User: How can a nanobody grip a site that mixes aromatic rings, which offer greasy surfaces, with charged side chains, which need water or polar partners? The target is AmmeMemoRadiSam system protein B from Aeromonas.

Target: MSQIRPPAVAGYFYPAEEQALRNWLGAHLPLNQGSHRQPRALLLPHAGYRYSGALAAQGVATLARQGIARVVILAPAHRVPLRGVALPADDCRAFQTPLGTTVLDMQVLAELTRHGGFIRYEEAHRQEHAIEVLLPLLQYRLSDFSLVPLVVGECTALWLASHLTPLLDGRTLLISSSDLSHFMTQEEARVLDEQTLARILGLTPELGPHQACGCFGLNALLLLAREHEWQASLIGQSDSGVISGERERVVGYGCVGFY

Starting binder: EVQLVESGGGVVQPGGSLRLSCVASRIPVIYIDLAWYRQTPGNQRDWLATILSDGLIDYADSVKGRFTVSRDNAKNTVYLQMNSLRPEDTALYYCRDLNIDYWGQGTLVTVSS

Predicted complex (target, then binder):
């Protein structure tokens, strides 16, 4: 029996009502936005839209409406211990948001399960918001696309990059979903996050969890970018204190395009 | 709309313990970035501890080692376990949902010497 994953955090991390969500997206994703260069990959933050949605939208706005048929999202495993990569249950066919459904690439997911370290692990996906919060942005900006949702636990950059390489064609977008530093003052976070972003822009695949919650997936992306000679460009940087006013303990955000 | 309700406050002697509860409604607590604060009359609210939705926890130096935050997903509750209480811990204690900037009503803790 086919299953559609319903939204888990609509109304909390982003508006639940379809028209309100479309209004928000229209305000943050201008119709005439688009780069002469289509990114091959993006780093996007995944906090609630109040905090990091505008920055994530800046990243998504660099995408052309046409040309992308598949999106691979590398998300951290926030709520379960995990080695390797968790895939949705094998009966999950699509993810849903208030804007509609996005079908999964069932062939890619089935092929990945043939390799050690890729497992069907529904609990890792059911509790993980870091893929879902990006979907309304992508659904609004892109035409029809399929999704490869990967919750990435502990693994080496080389191992993961080797399994992602066959997926990289001219119609596939790779996204690392990650926030940066946690629990620092705003000033300390700015300093650390600037250092982290410098490593990202230099394509150095050696980030740790204290620098980025999605470091395992991000390191694989950085290794791929280095091997394919993609150029990294900073789109923006922010932190939670800009919105909340709490500057003593912030979460850092960055947004990077890879060309 | 998310609501937070604190409970568990009361009167306790120095050296005693209390466990405060922050019960969330309408959204599973696993998605909430939640912080505990306290306030004495005439003063600003002091941050005590934060548990992020991803499970990362941090404490203020003033309570580290004495206070512990935990989360019970089945009861949709975050707890603040307060041990080795001192008279200066007397305050109104609040939980706060950081994602939507929502404060509970507070629960009073009195440590009388």
């Amino acid at each position: 029996m086919s299953q559609i994953r319903p939204p888990a955090v609509a109304g909390y991390f982003y508006p639940a009502e379809e028209q309100a969500l479309r209004n928000w997206l229209g305000a943050h994703l201008p119709l005439n936005q688009g780069s002469h260069r289509q990114p091959r990959a993006l780093l996007l933050p995944h906090a609630g839209y109040r905090y990091s949605g505008a920055l994530a939208a800046q990243g998504v706005a660099t995408l052309a409406r046409q040309g992308i048929a598949r999106v691979v999202i590398l998300a951290p495993a926030h709520r379960v211990p995990l080695r390797g990569v968790a895939l949705p249950a094998d009966d999950c066919r699509a993810f849903q948001t208030p804007l509609g459904t996005t079908v999964l690439d069932m062939q890619v997911l089935a092929e990945l399960t043939r390799h050690g370290g890729f497992i069907r692990y529904e609990e890792a996906h059911r509790q993980e918001h870091a893929i879902e919060v990006l979907l309304p942005l992508l659904q609004y900006r892109l035409s029809d696309f399929s999704l490869v949702p990967l919750v990435v636990g502990e693994c080496t950059a080389l191992w993961l990059a080797s399994h992602l390489t066959p997926l990289l064609d001219g119609r596939t977008l790779l996204i690392s979903s990650s926030d940066l530093s946690h629990f620092m003052t705003q000033e300390e976070a700015r300093v650390l996050d600037e250092q982290t972003l410098a490593r990202i822009l230099g394509l150095t695949p050696e980030l740790g969890p204290h620098q980025a919650c999605g470091c395992f997936g991000l390191n694989a992306l950085l290794l791929l970018a280095r091997e394919h000679e993609w150029q990294a460009s900073l789109i923006g940087q922010s932190d939670s204190g800009v919105i909340s006013g709490e500057r003593e303990r912030v979460v850092g955000y960055g947004c990077v395009g890879f060309y | 709309e998310v609501q937070l309700v604190e409970s568990g406050g009361g009167v306790v002697q120095p050296g005693g313990s209390l466990r405060l509860s922050c019960v969330a409604s309408r959204i599973p607590v696993i998605y909430i970035d939640l912080a505990w604060y306290r306030q004495t009359p005439g003063n600003q609210r002091d941050w005590l501890a934060t548990i992020l939705s991803d499970g990362l926890i941090d404490y203020a130096d003033s309570v580290k080692g004495r206070f512990t935050v935990s989360r019970d997903n089945a009861k949709n509750t975050v707890y603040l376990q307060m041990n080795s209480l001192r008279p200066e811990d007397t305050a109104l204690y609040y939980c706060r949902d950081l994602n939507i900037d929502y404060w509970g009503q507070g629960t009073l803790v009195t440590v009388s010497s």

Reply: It has to serve both chemistries. Initially, the binder's CDR1 and CDR3 loops surround target Tyr12, CDR2 covers target Phe183, and salt bridges reach target Arg50 and Glu246. The structures here are computed, so every effect on binding is a prediction, not a measurement. Numbering is sequential along each chain, not by an antibody scheme.

User: Is p.Tyr31His + p.Ser53Asn expected to increase affinity? Binder Tyr31 touches target Ala8, Val9, Tyr12 and His129 and hydrogen-bonds to the Arg126 backbone; binder Ser53 hydrogen-bonds to target Arg79.

Reply: No; little change is expected, so the start remains the current lead. His31 hydrogen-bonds to target Arg79 and Gln127, and Asn53 keeps the Arg79 bonds. New polar contacts may offset lost packing.

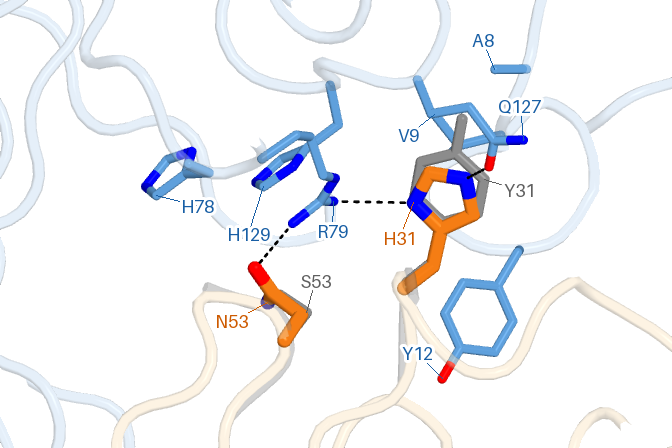
p.Tyr31His + p.Ser53Asn near target Arg79 and Gln127, with old side chains gray, new ones orange and target residues blue. Here and below, any dashes link polar atoms that lie close in one sampled model; the text follows the consensus of the predictions, so the two can differ.

User: Describe the predicted binding of p.Ser53Asn + p.Asp54Gly. In CDR2, Ser53 bonds to target Arg79, and Asp54 rests against target His78.

Reply: It is predicted to bind more tightly and becomes the current lead. Asn53 keeps a side-chain bond to Arg79, while Gly54 only grazes His78. Glycine may ease the turn or avoid burying a charge, but neither substitution is tested alone.

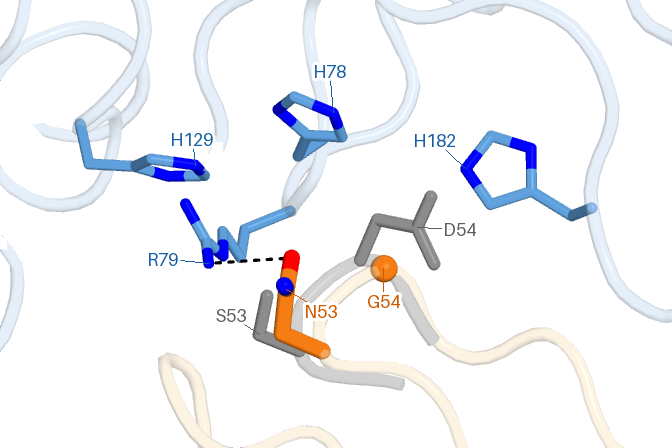
p.Ser53Asn + p.Asp54Gly beside target His78 and Arg79.

User: Would p.Ile27Thr + p.Asn53Ala hold the target more firmly in the model? Ile27, in CDR1, contacts target Tyr12; Asn53 bonds to target Arg79.

Reply: No, less firmly, as modelled. Thr27 still meets Tyr12, but Ala53 scarcely reaches Arg79. A lost hydrogen bond and a less greasy contact may outweigh a new salt bridge from binder Asp58 to target Arg249.

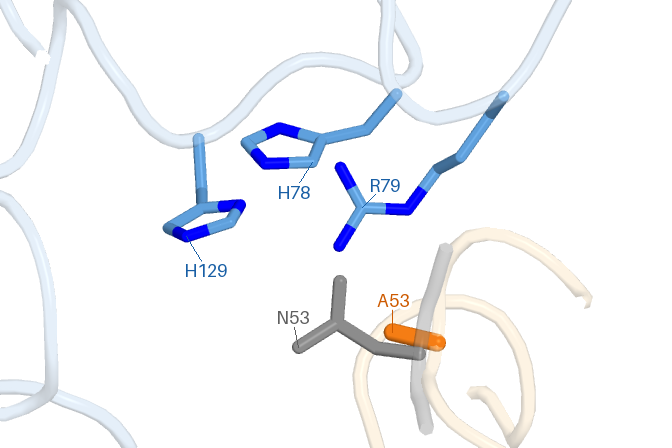
p.Asn53Ala near target His78, Arg79 and His129.

User: Is p.Tyr31Phe + p.Leu52Ile expected to raise affinity? Tyr31 now touches target Val9, Tyr12, Arg79, Gln127 and His129; Leu52, in CDR2, covers target His182 and Phe183.

Reply: Yes, an increase is expected, and this mutant becomes the current lead. Phe31 trades Tyr12 for target Ala8, and Ile52 keeps only Phe183. Binder Ile30 and Ile32 settle against target Arg79 and Tyr12 respectively, while binder Asn53 leaves Arg79 for target His78. Shedding the hydroxyl may seat the ring better, though either substitution could be responsible.

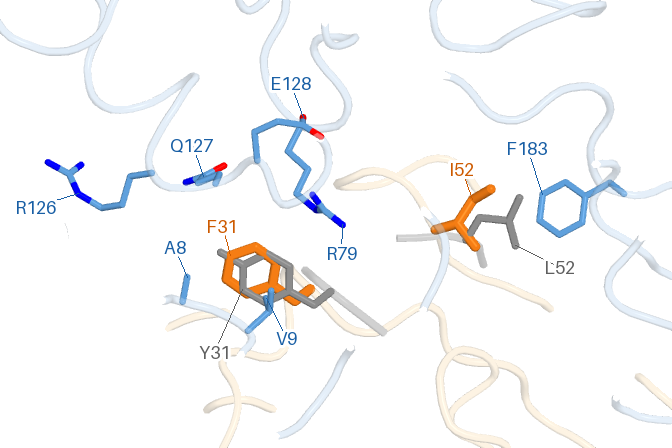
p.Tyr31Phe + p.Leu52Ile with target Ala8, Val9, Gln127 and Phe183.

User: How does p.Gly54Ala + p.Ile100Tyr compare in predicted binding? Gly54 skims target His78 and Arg79; Ile100, in CDR3, touches target Tyr12 and bonds through its backbone to target Arg50.

Reply: It is predicted to bind far more weakly. Ala54 and Tyr100 hydrogen-bond to the backbones of His78 and Tyr12 respectively, but the Arg50 bond disappears and binder Asn99 leaves target Phe13. The bulky ring may displace CDR3.

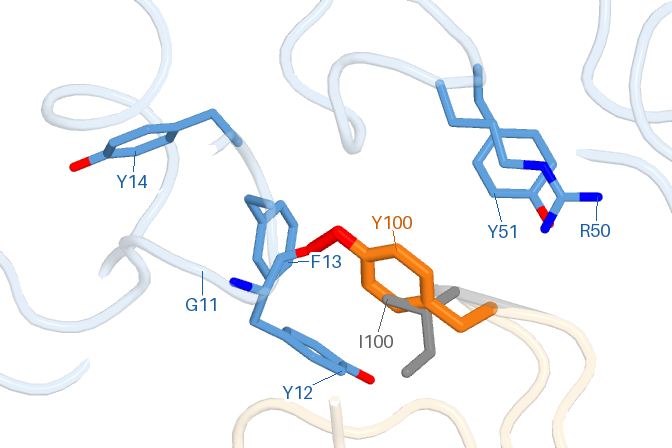
p.Ile100Tyr beside target Tyr12, Phe13 and Arg50.

User: I'm curious whether p.Ile27Leu + p.Thr50Asn gives a firmer modelled hold. Ile27 meets target Tyr12, and Thr50, in CDR2, meets target Phe183.

Reply: No, the modelled hold is much looser. Leu27 retains Tyr12, but Asn50 exchanges Phe183 for a hydrogen bond to target Arg249. Binder Ile32 and Asn99 lose target Tyr12 and Phe13 respectively. The bond probably cannot repay the lost aromatic contacts.

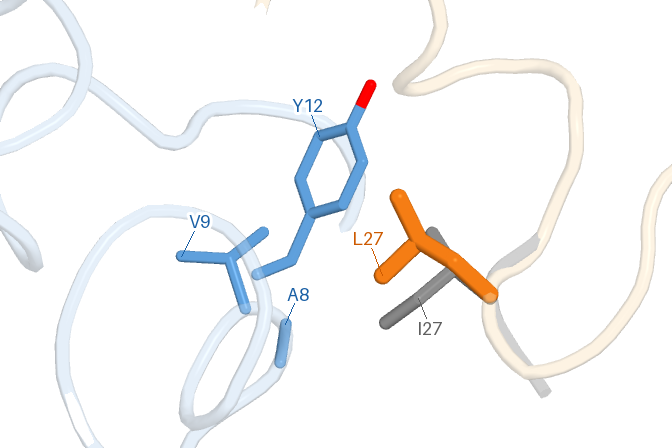
p.Ile27Leu near target Ala8, Val9 and Tyr12.

User: Should we expect higher affinity from p.Ile27Thr + p.Ile100Ser? Both isoleucines lie against target Tyr12, and Ile100 also bonds to target Arg50.

Reply: No; a decrease is expected. Thr27 stays on Tyr12, while Ser100 leaves it and hardly reaches Arg50. Small polar side chains probably cover the ring poorly, despite added CDR2 contacts elsewhere.

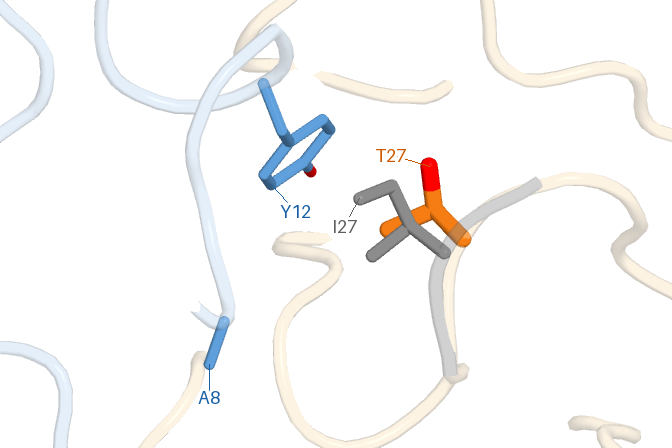
p.Ile27Thr beside target Ala8 and Tyr12.

User: Describe the computed binding of p.Asn99Ile + p.Asp101Tyr. In CDR3, Asn99 hydrogen-bonds to target Tyr12 and touches Phe13; Asp101 brushes target Arg50, Tyr51 and Ser244.

Reply: Computed binding is far weaker than the current lead's. No reliable bound arrangement emerges, so new contacts are unknown. Isoleucine cannot make asparagine's side-chain hydrogen bond, which may contribute.

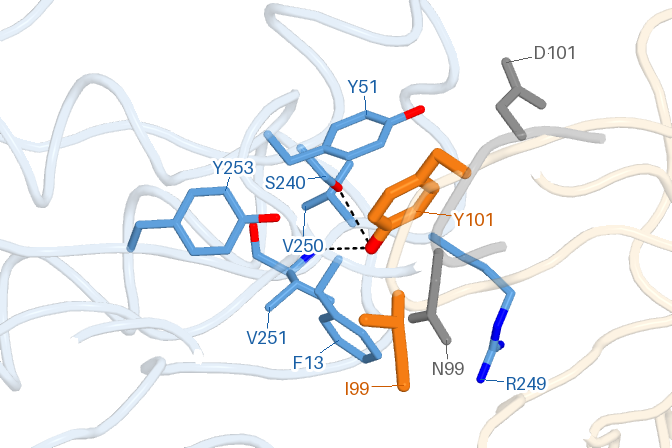
p.Asn99Ile + p.Asp101Tyr with target Phe13, Tyr51 and Arg249.

User: Does p.Ile32Leu + p.Gly54Thr give a firmer predicted grip? Ile32, in CDR1, touches target Tyr12; Gly54 grazes target His78 and Arg79.

Reply: No, the predicted grip is much weaker. Leu32 keeps Tyr12 and Thr54 leans on His78, but binder Asn53 loses His78 and binder Asn99 loses target Phe13. The altered shapes may shift how the loops sit.

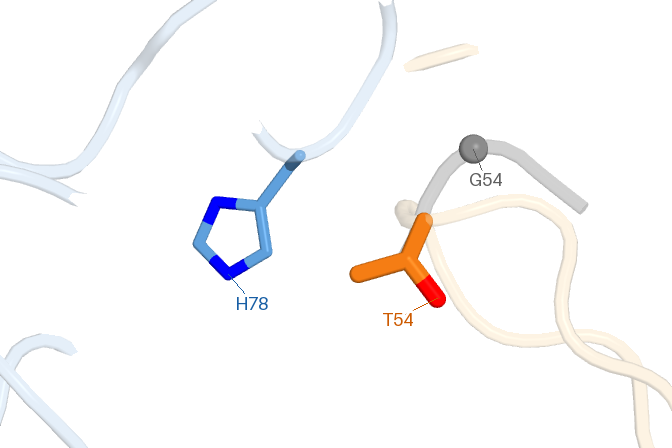
p.Gly54Thr near target His78, with the old binder overlaid on the new pose.

User: Is p.Ile27Val + p.Gly54Ala expected to increase affinity? Ile27 contacts target Tyr12, and Gly54 lies at the edge of target His78 and Arg79.

Reply: No; essentially no change is expected, and the current lead stays. Val27 keeps Tyr12, while Ala54 touches Arg79 and bonds backbone to backbone with His78. Both seem tolerated, which points to Tyr100 as the likelier problem in the earlier Ala54 mutant.

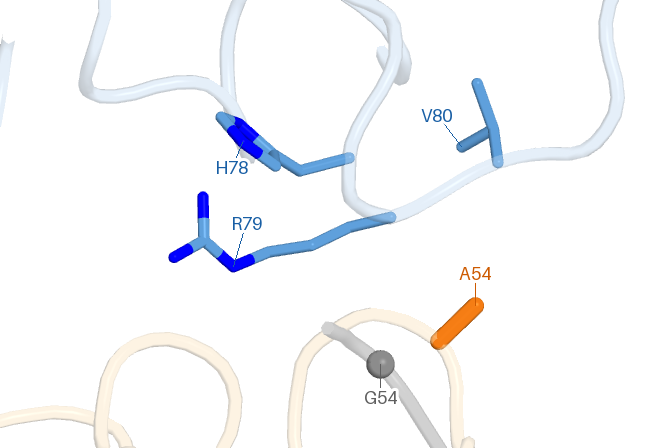
p.Gly54Ala beside target His78, Arg79 and Val80.

User: How is p.Ile30Tyr + p.Phe31Met predicted to bind? In CDR1, Ile30 holds target Arg79 by packing and a backbone bond; Phe31 nestles among target Ala8, Val9, Arg79, Gln127 and His129.

Reply: Far more weakly, by prediction. Tyr30 keeps the backbone bond but lies against Gln127, and Met31 reaches only Val9 and Gln127. A flexible chain probably fills this space less well than a flat ring.

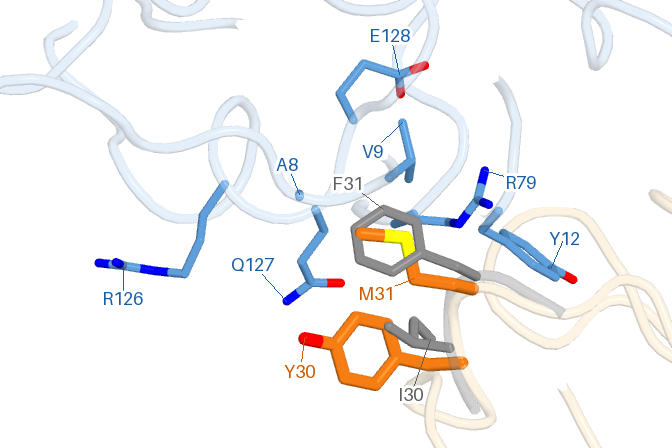
p.Ile30Tyr + p.Phe31Met among target Val9, Arg79 and Gln127.

User: Would p.Ile30Leu + p.Ile52Thr bind more firmly in the model? Ile30 rests on target Arg79, and Ile52 on target Phe183.

Reply: No, less firmly in the model. Both contacts persist, Leu30 adds target Gln127, and binder Asn53 trades target His78 for bonds to Arg79. These contacts do not explain the decline; threonine may simply suit a phenyl ring less well.

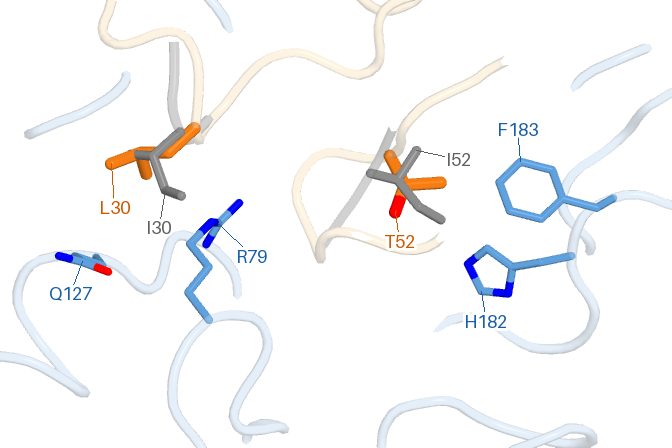
p.Ile30Leu + p.Ile52Thr with target Arg79, Gln127 and Phe183.

User: Is an affinity gain expected from p.Asn99Asp + p.Ile100Leu? Both original residues touch target Tyr12, with Asn99 also reaching target Phe13 and Ile100 target Arg50.

Reply: No; a large decrease is expected. The binder cannot be placed with confidence, so contacts offer no explanation. Burying a charge beside aromatic rings could be costly, as could the changed branching.

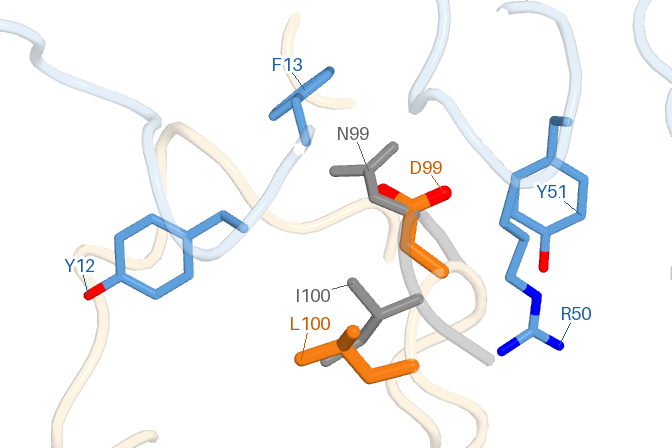
p.Asn99Asp + p.Ile100Leu with target Tyr12, Phe13 and Arg50.

User: Describe the modelled binding of p.Ile30Glu + p.Gly54Glu. Ile30 lies along target Arg79, while Gly54 skims target His78 and Arg79.

Reply: Modelled binding is much weaker. Glu30 keeps only the backbone bond to Arg79, Glu54 hydrogen-bonds to His78, and binder Arg96 loses its salt bridge to target Glu246. Neither glutamate gains a salt bridge, so stripping their water probably goes unrewarded.

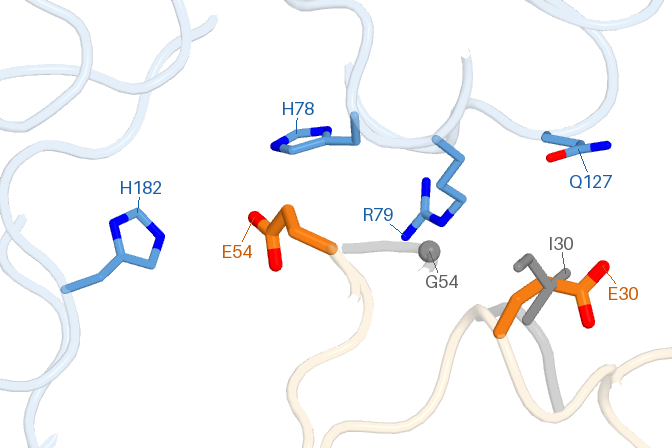
p.Ile30Glu + p.Gly54Glu near target His78 and Arg79.

User: Is the target predicted to be held more firmly by p.Ile27Thr + p.Asn53Ile? Ile27 touches target Tyr12, and Asn53 target His78.

Reply: No, far less firmly, by prediction. Both contacts survive and Ile53 adds target His129, but binder Val2 loses Tyr12. The polarities may be mismatched, though the contacts hardly explain so large a drop.

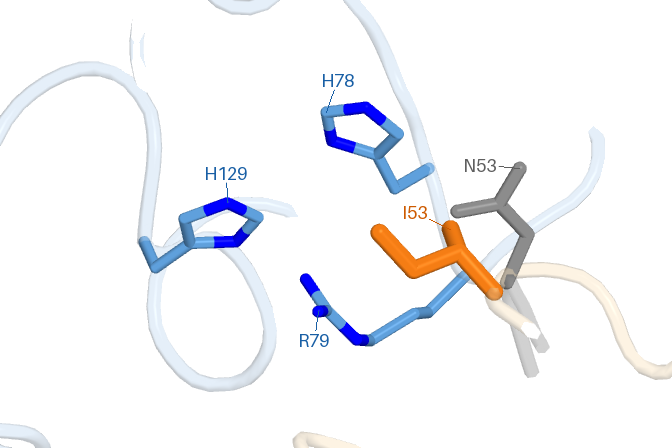
p.Asn53Ile beside target His78, Arg79 and His129.

User: Is p.Ile27Leu + p.Ile52Thr expected to improve affinity? These isoleucines meet target Tyr12 and Phe183 respectively.

Reply: No; a steep decrease is expected, without a trustworthy structure to inspect. Each substitution appears in another unfavorable mutant, so disturbing both aromatic contacts may compound the cost.

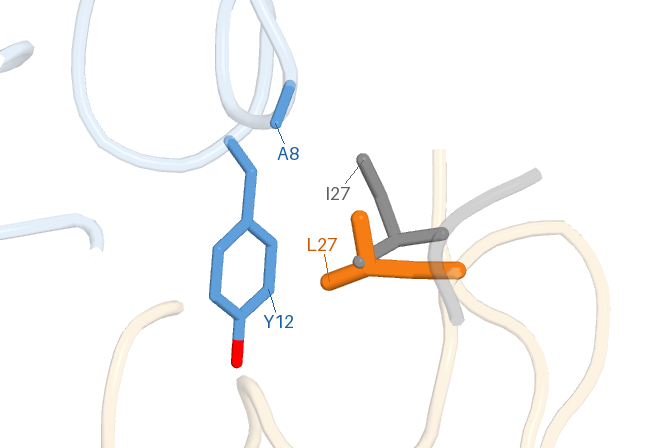
p.Ile27Leu with target Ala8 and Tyr12.

User: How does p.Gly54His + p.Asn99Tyr compare in computed binding? Gly54 grazes target His78 and Arg79; Asn99 bonds to target Tyr12 and touches Phe13.

Reply: It is computed to bind far more weakly, and its placement is too uncertain to assign contacts. Two added rings may crowd the interface.

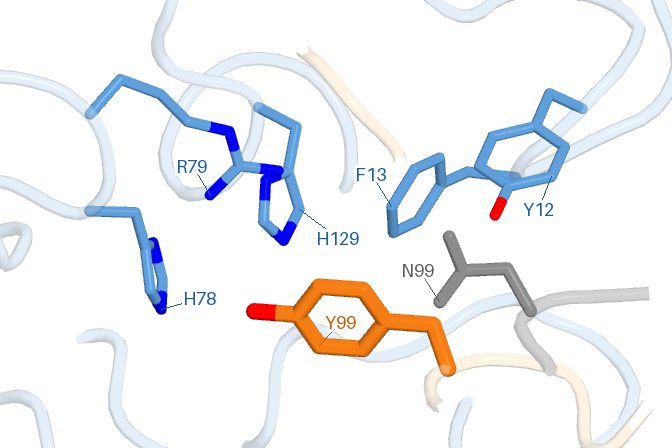
p.Asn99Tyr with target Tyr12, Phe13 and His78.

User: Which design comes out best overall?

Reply: The one carrying p.Tyr31Phe + p.Leu52Ile + p.Ser53Asn + p.Asp54Gly. It is predicted to bind far better than the start, with moderate confidence in its interface.

Final binder: EVQLVESGGGVVQPGGSLRLSCVASRIPVIFIDLAWYRQTPGNQRDWLATIINGGLIDYADSVKGRFTVSRDNAKNTVYLQMNSLRPEDTALYYCRDLNIDYWGQGTLVTVSS

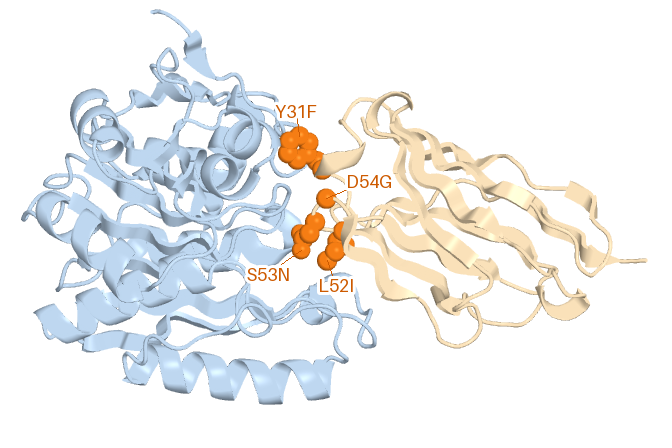
The final complex, with the target pale blue, the binder pale orange and changed side chains as orange spheres.

User: What does this target want from a binder?

Reply: The predictions favor nonpolar cover for its rings: binder Val2, Ile27, Ile32 and Ile100 around target Tyr12, and binder Ile52, helped by Thr50, on target Phe183. They favor a ring at binder position 31, isoleucine at 30, asparagine at 53 and a tiny residue at 54; valine appears acceptable at 27. Polar anchors complete the fit: binder Asp97 and Asn99 hydrogen-bond to target Tyr12, while binder Arg96 and Asp58 form salt bridges with target Glu246 and Arg249 respectively.

They disfavor replacing binder Asn99, making the isoleucines polar, or enlarging position 54 beyond alanine, and even swapping isoleucine for leucine looks risky. Because the substitutions come in pairs, each single-position preference remains an inference.